# Substitutions in a minibinder against a DUF4258 domain

The target is a DUF4258 domain-containing protein from Micromonosporaceae.

Target sequence: MPYRWLQIAFGVIATRGIEPHEVIQVLSSGHRRIVPAHTPEGIPLRSIWGRTATGRALIVVVRPVEGFDSVIIGARELSATQGEEFEAWENGR

Starting minibinder: QPPNSIEKDPFGFFGPDADPAAENLDPSIIEAYREARREKRANPGMSGDDFLELIDRLAAERAAAR

Predicted complex (target, then binder):
């Protein structure tokens, strides 16, 4: 499924030392945790927790659009606390 | 999230562990978000998709003006 990039997303991830290909790796991963999210204005988003090819754990935030490409709006590394939560989730299989 | 965290994390990316001083987001993005919020408040019917596209357009305009 193709994704579309909000242009500010490139700046957001660059500030955080994340490359566009790492975002795509997470979005293409077969083992992802979907966590609901919203902007402060209440606009629904989808937070996708997953790992890059090198094992780097990221949160990728997208705007799901029914019947259309999801829009990538940003990404960041999981915090230490979120990383522990994600590992627990991964291992709870 | 505190109000300052909202301006530094307008899309809720960082969670409760966020350090506003550690966030180094482009001022063009932050100012674009502030302006888009004012416009959405003035036009409550603006869709979420239109809101995000507005932020993107305003950020590009502000970056070009620097």
């Amino acid at each position: 499924m193709p994704y579309r990039w909000l242009q500010i997303a490139f700046g957001v991830i660059a500030t955080r030392g994340i490359e566009p290909h790492e975002v795509i790796q997470v979005l293409s991963s077969g083992h992802r945790r979907i966590v609901p999210a919203h902007t402060p204005e209440g606009i629904p988003l989808r937070s996708i927790w997953g790992r890059t090819a090198t094992g780097r754990a990221l949160i990728v935030v997208v705007r799901p659009v029914e019947g259309f490409d999801s829009v990538i709006i940003g990404a960041r590394e999981l915090s230490a606390t979120q990383g522990e939560e994600f590992e627990a989730w991964e291992n709870g299989r | 999230q505190p109000p300052n965290s909202i301006e530094k994390d307008p899309f809720g990316f960082f969670g409760p562990d966020a350090d506003p001083a550690a966030e180094n987001l482009d001022p063009s993005i932050i100012e674009a978000y502030r302006e888009a919020r004012r416009e959405k408040r003035a036009n409550p019917g603006m869709s979420g998709d239109d809101f995000l596209e507005l932020i993107d357009r305003l950020a590009a305009e502000r970056a070009a003006a620097r």

All structures and binding effects here are computed predictions, not measurements.

## R37→V

Should R37→V be avoided? Not necessarily: predicted binding is about the same. In the binder's second helix, R37 packs against target E41 and forms a salt bridge with it. Valine keeps only the packing, while the pose shifts and binder K40 settles against target I43, perhaps compensating. The starting design remains the current lead.

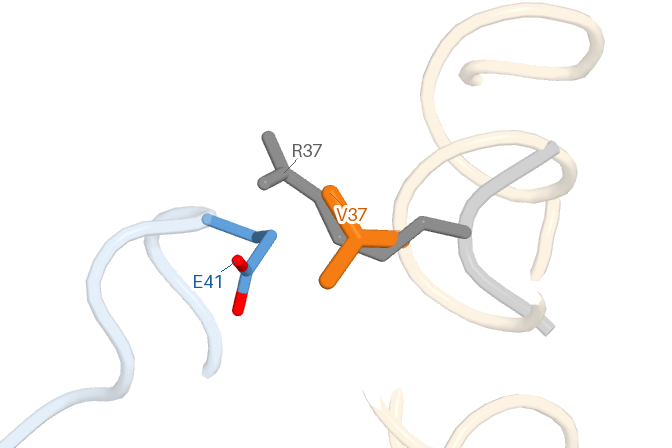
R37→V beside target E41, with the old side chain gray, the new one orange and the target blue. Throughout, dashed lines are the polar contacts of just the one model drawn; the description keeps to bonds found in a majority of the models.

## F13→L + E23→A + D56→E

Does F13→L + E23→A + D56→E improve binding? No, the candidate is predicted to bind worse and is set aside. Loop residue 13 still touches target V12, and position 23 has no steady contact either way. In the third helix, D56 hydrogen-bonds to the backbone of target Q7 and I8; the longer glutamate keeps only the Q7 bond. Binder Y33 and F51 also lose contacts with target E41. No single substitution can be blamed.

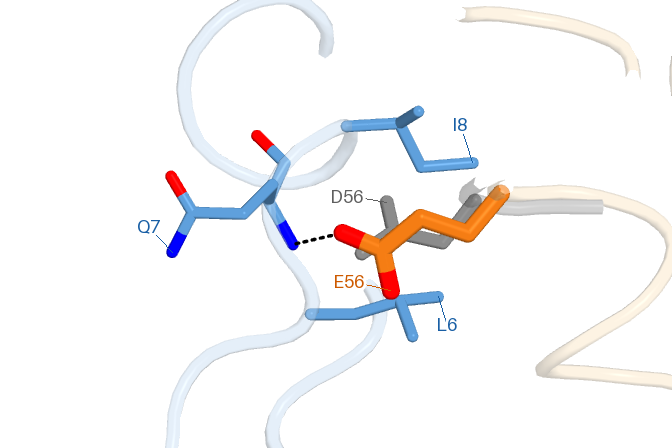
D56→E with target L6, Q7 and I8.

## F13→I + G48→L + D56→S

Does F13→I + G48→L + D56→S hurt or help? It hurts predicted binding badly, leaving no reliable pose, and is dropped. Leucine might crowd the spot where G48 grazes target I43 and R63, and serine may be too short for D56's hydrogen bonds. Losing the F13 ring beside target V12 could also matter.

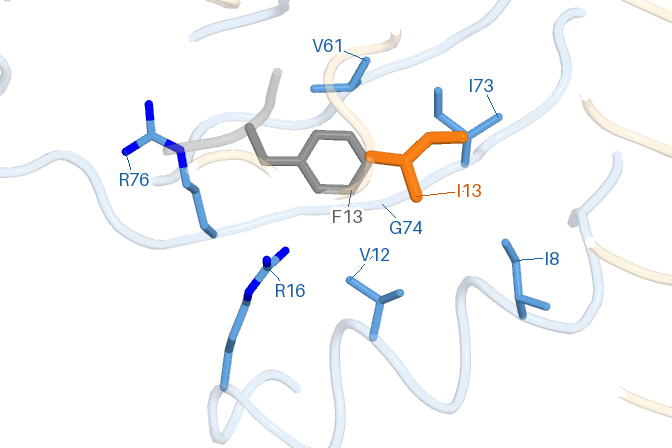
F13→I overlaid on the earlier pose, near target V12, R16 and I73.

## F11→K + F13→M + F51→Y

Should F11→K + F13→M + F51→Y be avoided? Yes, predicted binding falls sharply, and the candidate cannot be placed with confidence. In the current lead, F11 rests on target I73, F13 on V12, and third-helix F51 on E41 and I43. Adding a charge or hydroxyl to these largely greasy contacts may be costly, though the effects cannot be separated.

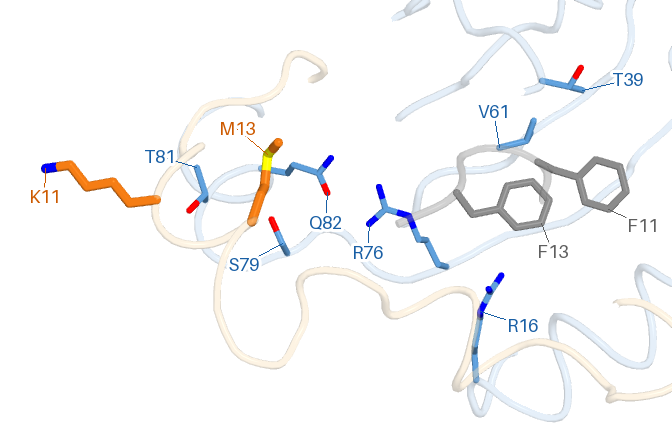
F11→K and F13→M overlaid on the earlier pose, near target R16, T39, V61 and R76.

## F11→W

Does F11→W make the binder hold the target better? No, modelled binding hardly changes. Tryptophan lies against target I73 just as phenylalanine does, so this loop position seems to have room for a larger ring without profiting from it. F11 stays.

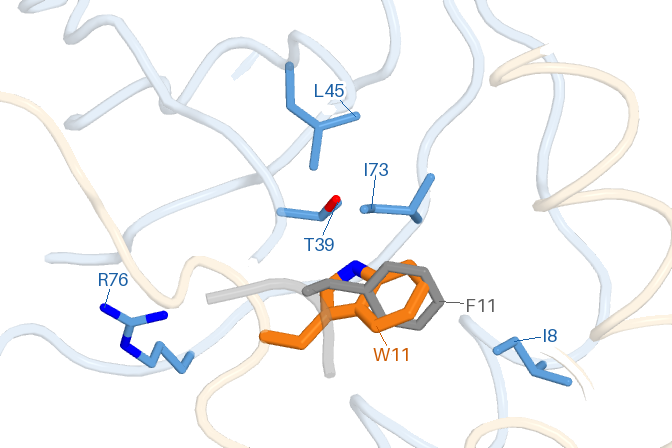
F11→W with target T39, L45 and I73.

## F14→I

Is F14→I a help or a hindrance? Neither, by prediction. Loop residue F14 only brushes target R16 and R76, and isoleucine makes no lasting contact, so there is apparently little to lose in this pose. The current lead is unchanged.

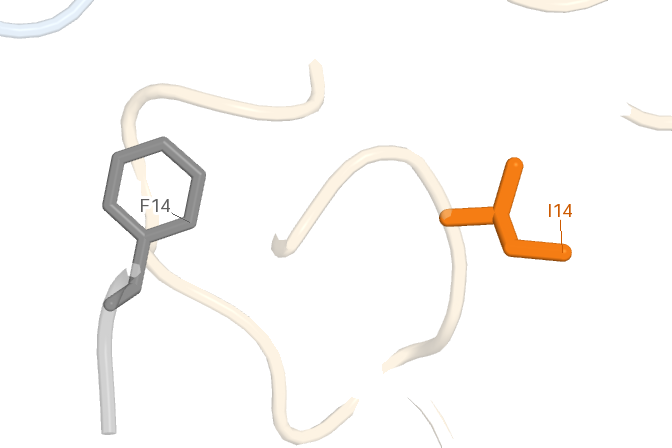
F14→I with the old binder overlaid on the new pose and no target residue close enough to draw.

## K8→F + K40→Y + E53→Q

Should K8→F + K40→Y + E53→Q be avoided? No, it improves predicted binding, and this candidate becomes the current lead. Loop residue K8 has no steady contact, whereas F8 packs on target I59, V61 and R76 and forms a backbone-to-backbone hydrogen bond with H38. An aromatic ring suits these hydrophobic strand residues and the long stem of the arginine.

In the second helix, Y40 lies against target E41 and I43, which lysine only skims. Q53, in the third, gives up glutamate's salt bridge to target R4. The pose shifts, bringing binder Q1 to target H38 and S5 to P36, while binder L52 leaves target L6. The new packing plausibly outweighs the losses, but the credit belongs to the combination.

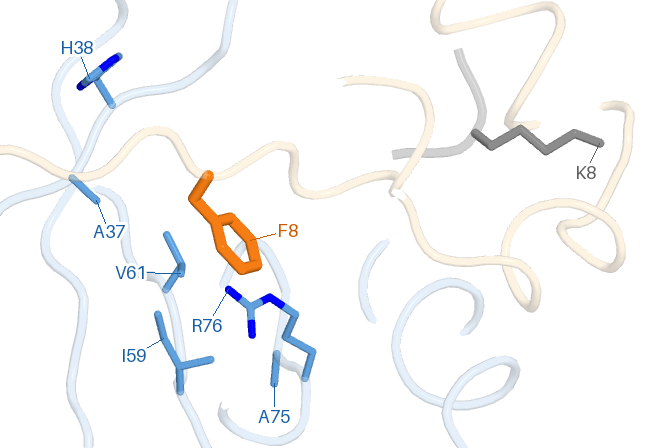
K8→F with the old binder overlaid on the new pose, near target H38, I59, V61 and R76.

## I29→L

Does I29→L strengthen binding? No, it is predicted to weaken it, so I29 stays. Both isomers pack on target I8 from the second helix. With leucine, binder Y33 stops packing on target E41 and binder L52 regains target L6. Isoleucine's branching may fit better, but the contacts give no clear reason.

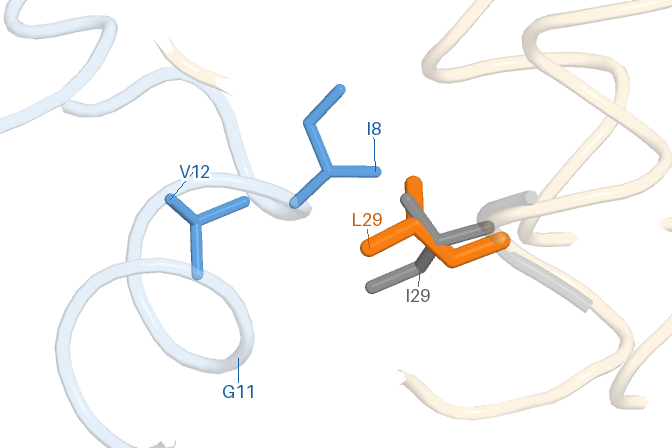
I29→L with target I8, G11 and V12.

## E35→R

Does E35→R hurt or help? It helps in the prediction, and this candidate becomes the current lead. Neither side chain at this second-helix position touches the target steadily. Elsewhere, binder P10 gains packing on target T39, and Y33 loses packing on E41. The charge reversal may act indirectly; the contacts do not show how.

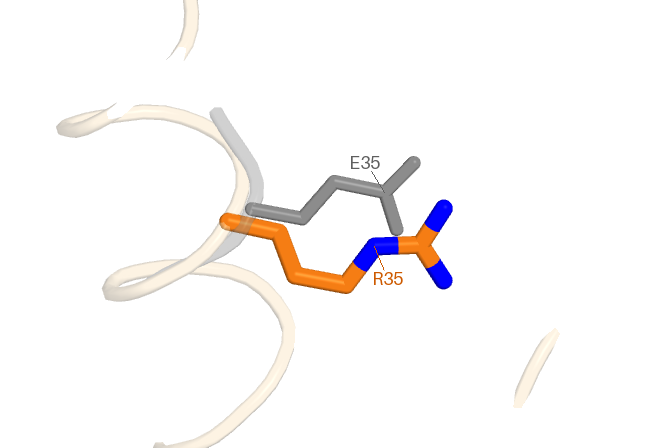
E35→R, with no target residue close enough to draw.

## N24→D

Should N24→D be avoided? Yes, computed binding drops, and N24 is kept. Either residue in this first-helix position only grazes target T15, but binder P10 loses its contact with target T39. The added negative charge may unsettle the binder's neighboring loop.

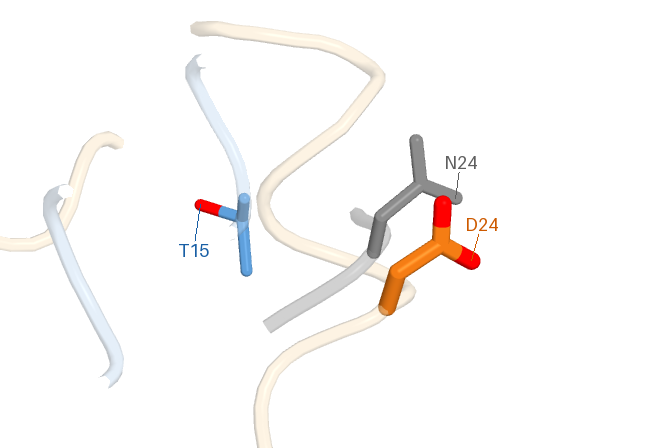
N24→D beside target T15.

## Q1→N

Does Q1→N give better binding? No, the prediction is worse, so Q1 stays. In the current lead, this terminal residue no longer has a steady contact. Asparagine packs on target H38, but binder P10 leaves target T39, so an added contact need not be a net gain.

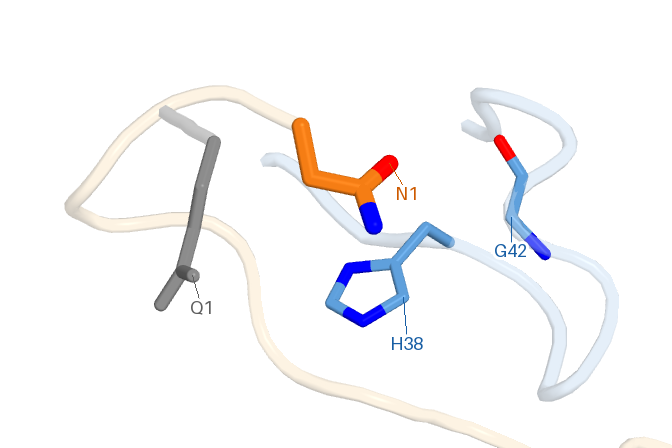
Q1→N with target H38 and G42.

## F14→A

Which way does F14→A move binding? It lowers it in the model, and F14 is retained. The ring now just brushes target P40; alanine makes no steady contact, while binder D17 meets target R76. Since isoleucine is neutral in the earlier design, bulk here may support the binder's own loop, although the two backgrounds differ.

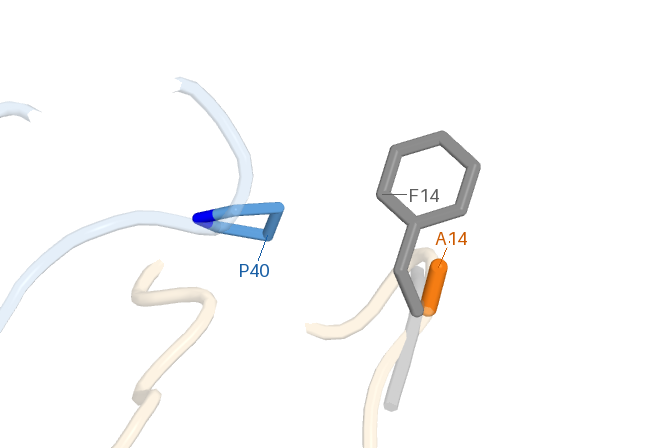
F14→A beside target P40.

## D19→E + Y33→F + D56→N

Should D19→E + Y33→F + D56→N be avoided? Yes, predicted binding is far weaker. Lengthening loop residue D19 breaks its salt bridge to target R16. Without the tyrosine hydroxyl, F33 packs on target E41 but cannot hydrogen-bond to it. N56 keeps the bonds to the target's Q7 and I8 backbone, yet stops packing on Q7. Binder F8 also loses target I59, and P10 loses T39. These losses may add up, and none of the substitutions is kept.

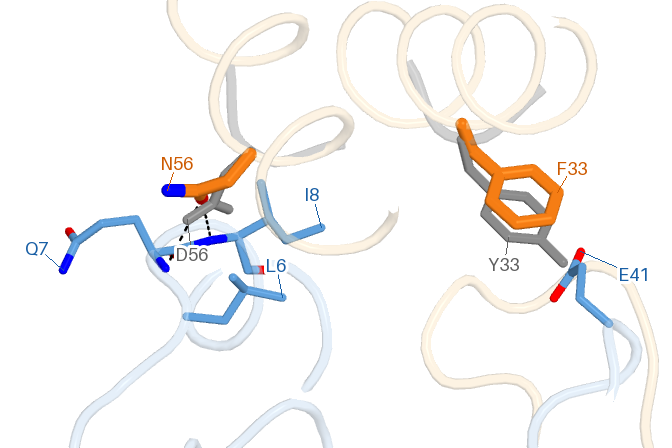
D56→N and Y33→F with target L6, Q7, I8 and E41.

## N24→H + Y33→L + F51→N

Does N24→H + Y33→L + F51→N tighten binding? No, it is predicted to be much worse, with no trustworthy pose, and is discarded. Leucine cannot supply Y33's hydrogen bond to target E41, and small, polar asparagine is a poor replacement for F51's ring against E41 and I43. Both changes affect one patch, a likely cause, though H24 near target T15 may contribute.

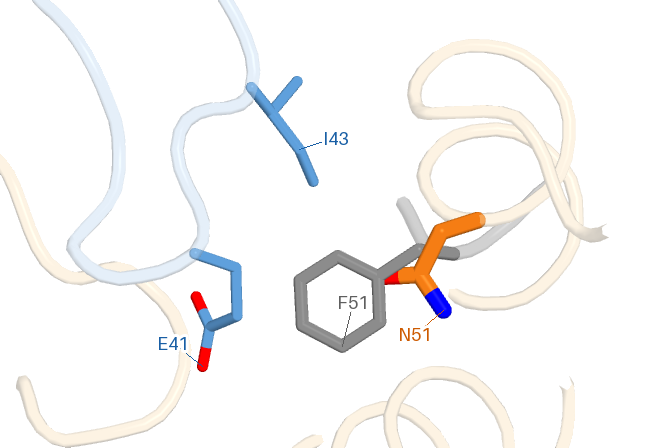
F51→N with target E41 and I43.

## F13→L

Does F13→L alone hurt or help? It hurts predicted binding, so F13 stays. Neither residue steadily touches the target in this pose. Binder L52 gains target I73, but P10 loses T39, suggesting that the ring helps shape the loop carrying P10.

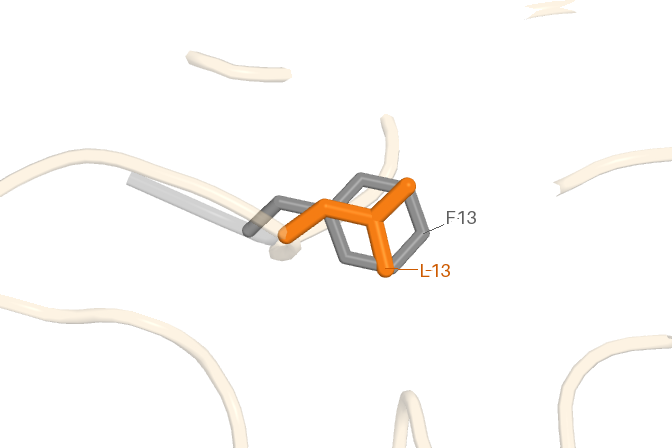
F13→L, with no target residue close enough to draw.

## F8→Y + D9→V + F11→M

Should F8→Y + D9→V + F11→M be avoided? Yes, modelled binding drops steeply, and the current lead stands. Y8 loses phenylalanine's packing on target I59, V61 and R76, along with the backbone bond to H38. V9 gives up aspartate's contact with target P40. F11 by now rests on target I8 and V12, which methionine fails to hold. The pose shifts, and binder S5 loses target P36, A37 and H38. Changing these neighbors together seems to peel the loop away.

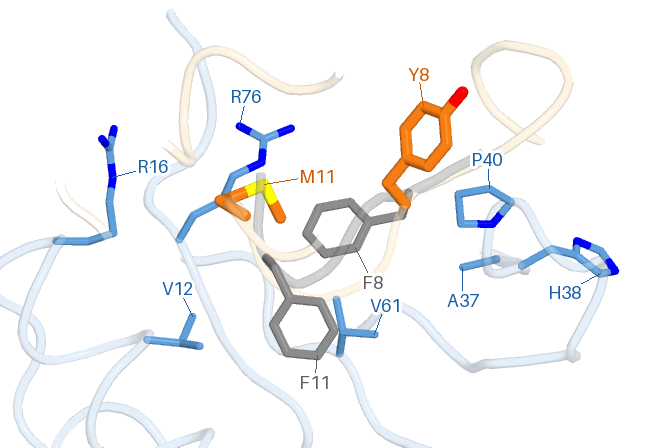
F8→Y and F11→M with target V12, H38, V61 and R76.

## I6→L + F8→Y + R37→K

Does I6→L + F8→Y + R37→K improve binding? No, the candidate is expected to bind worse and is not adopted. Binder L6 keeps isoleucine's backbone pairing with target P36 and H38 but loses packing on V35. Y8 holds target H38 and V61 while losing I59 and R76, perhaps because its hydroxyl suits this hydrophobic spot poorly. K37 preserves the salt bridge to target E41, so the loop substitutions are the likelier cause.

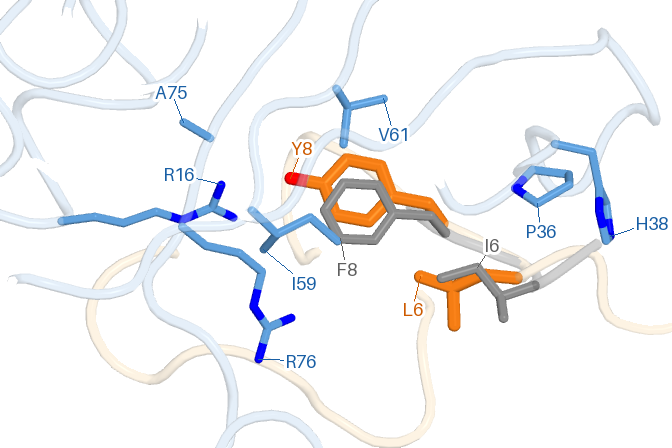
F8→Y and I6→L with target P36, H38, I59, V61 and R76.

## The final design

The best design carries K8→F + E35→R + K40→Y + E53→Q. It has a confidently modelled interface and is predicted to bind far better than the start.

Final sequence: QPPNSIEFDPFGFFGPDADPAAENLDPSIIEAYRRARREYRANPGMSGDDFLQLIDRLAAERAAAR

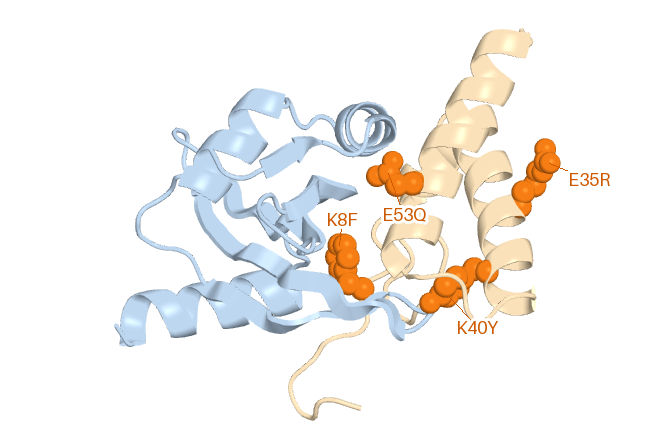
The final complex, with the target pale blue, the binder pale orange and side chains that differ from the start as orange spheres.

## What this target wants

The predictions favor a binder loop that pairs its backbone with the target strand at P36 and H38. Hydrophobic side chains anchor it: I6 on target V35 and A37, F8 on I59, V61 and R76, and P10 on T39 and I73. On the target's helix, I8 and V12 take nonpolar partners, supplied by binder F11, L25, I29 and I55.

Around target E41 and I43, the favored design places aromatic rings at binder 40 and 51 and a hydrogen-bonding tyrosine at 33. Binder R37 forms a salt bridge with E41, though valine is tolerated there in the starting design. Binder D19 and D49 pair with target R16 and R63, and D56 accepts hydrogen bonds from the target's Q7 and I8 backbone.

The predictions argue against I29→L, N24→D, Q1→N, F13→L and F14→A, even though most of these positions have little direct contact. They favor arginine over glutamate at binder 35, also without a steady contact. Tyrosine at binder 8 and replacements for Y33, F51 or D56 deserve caution, but they appear only in combinations, so their individual costs are unknown.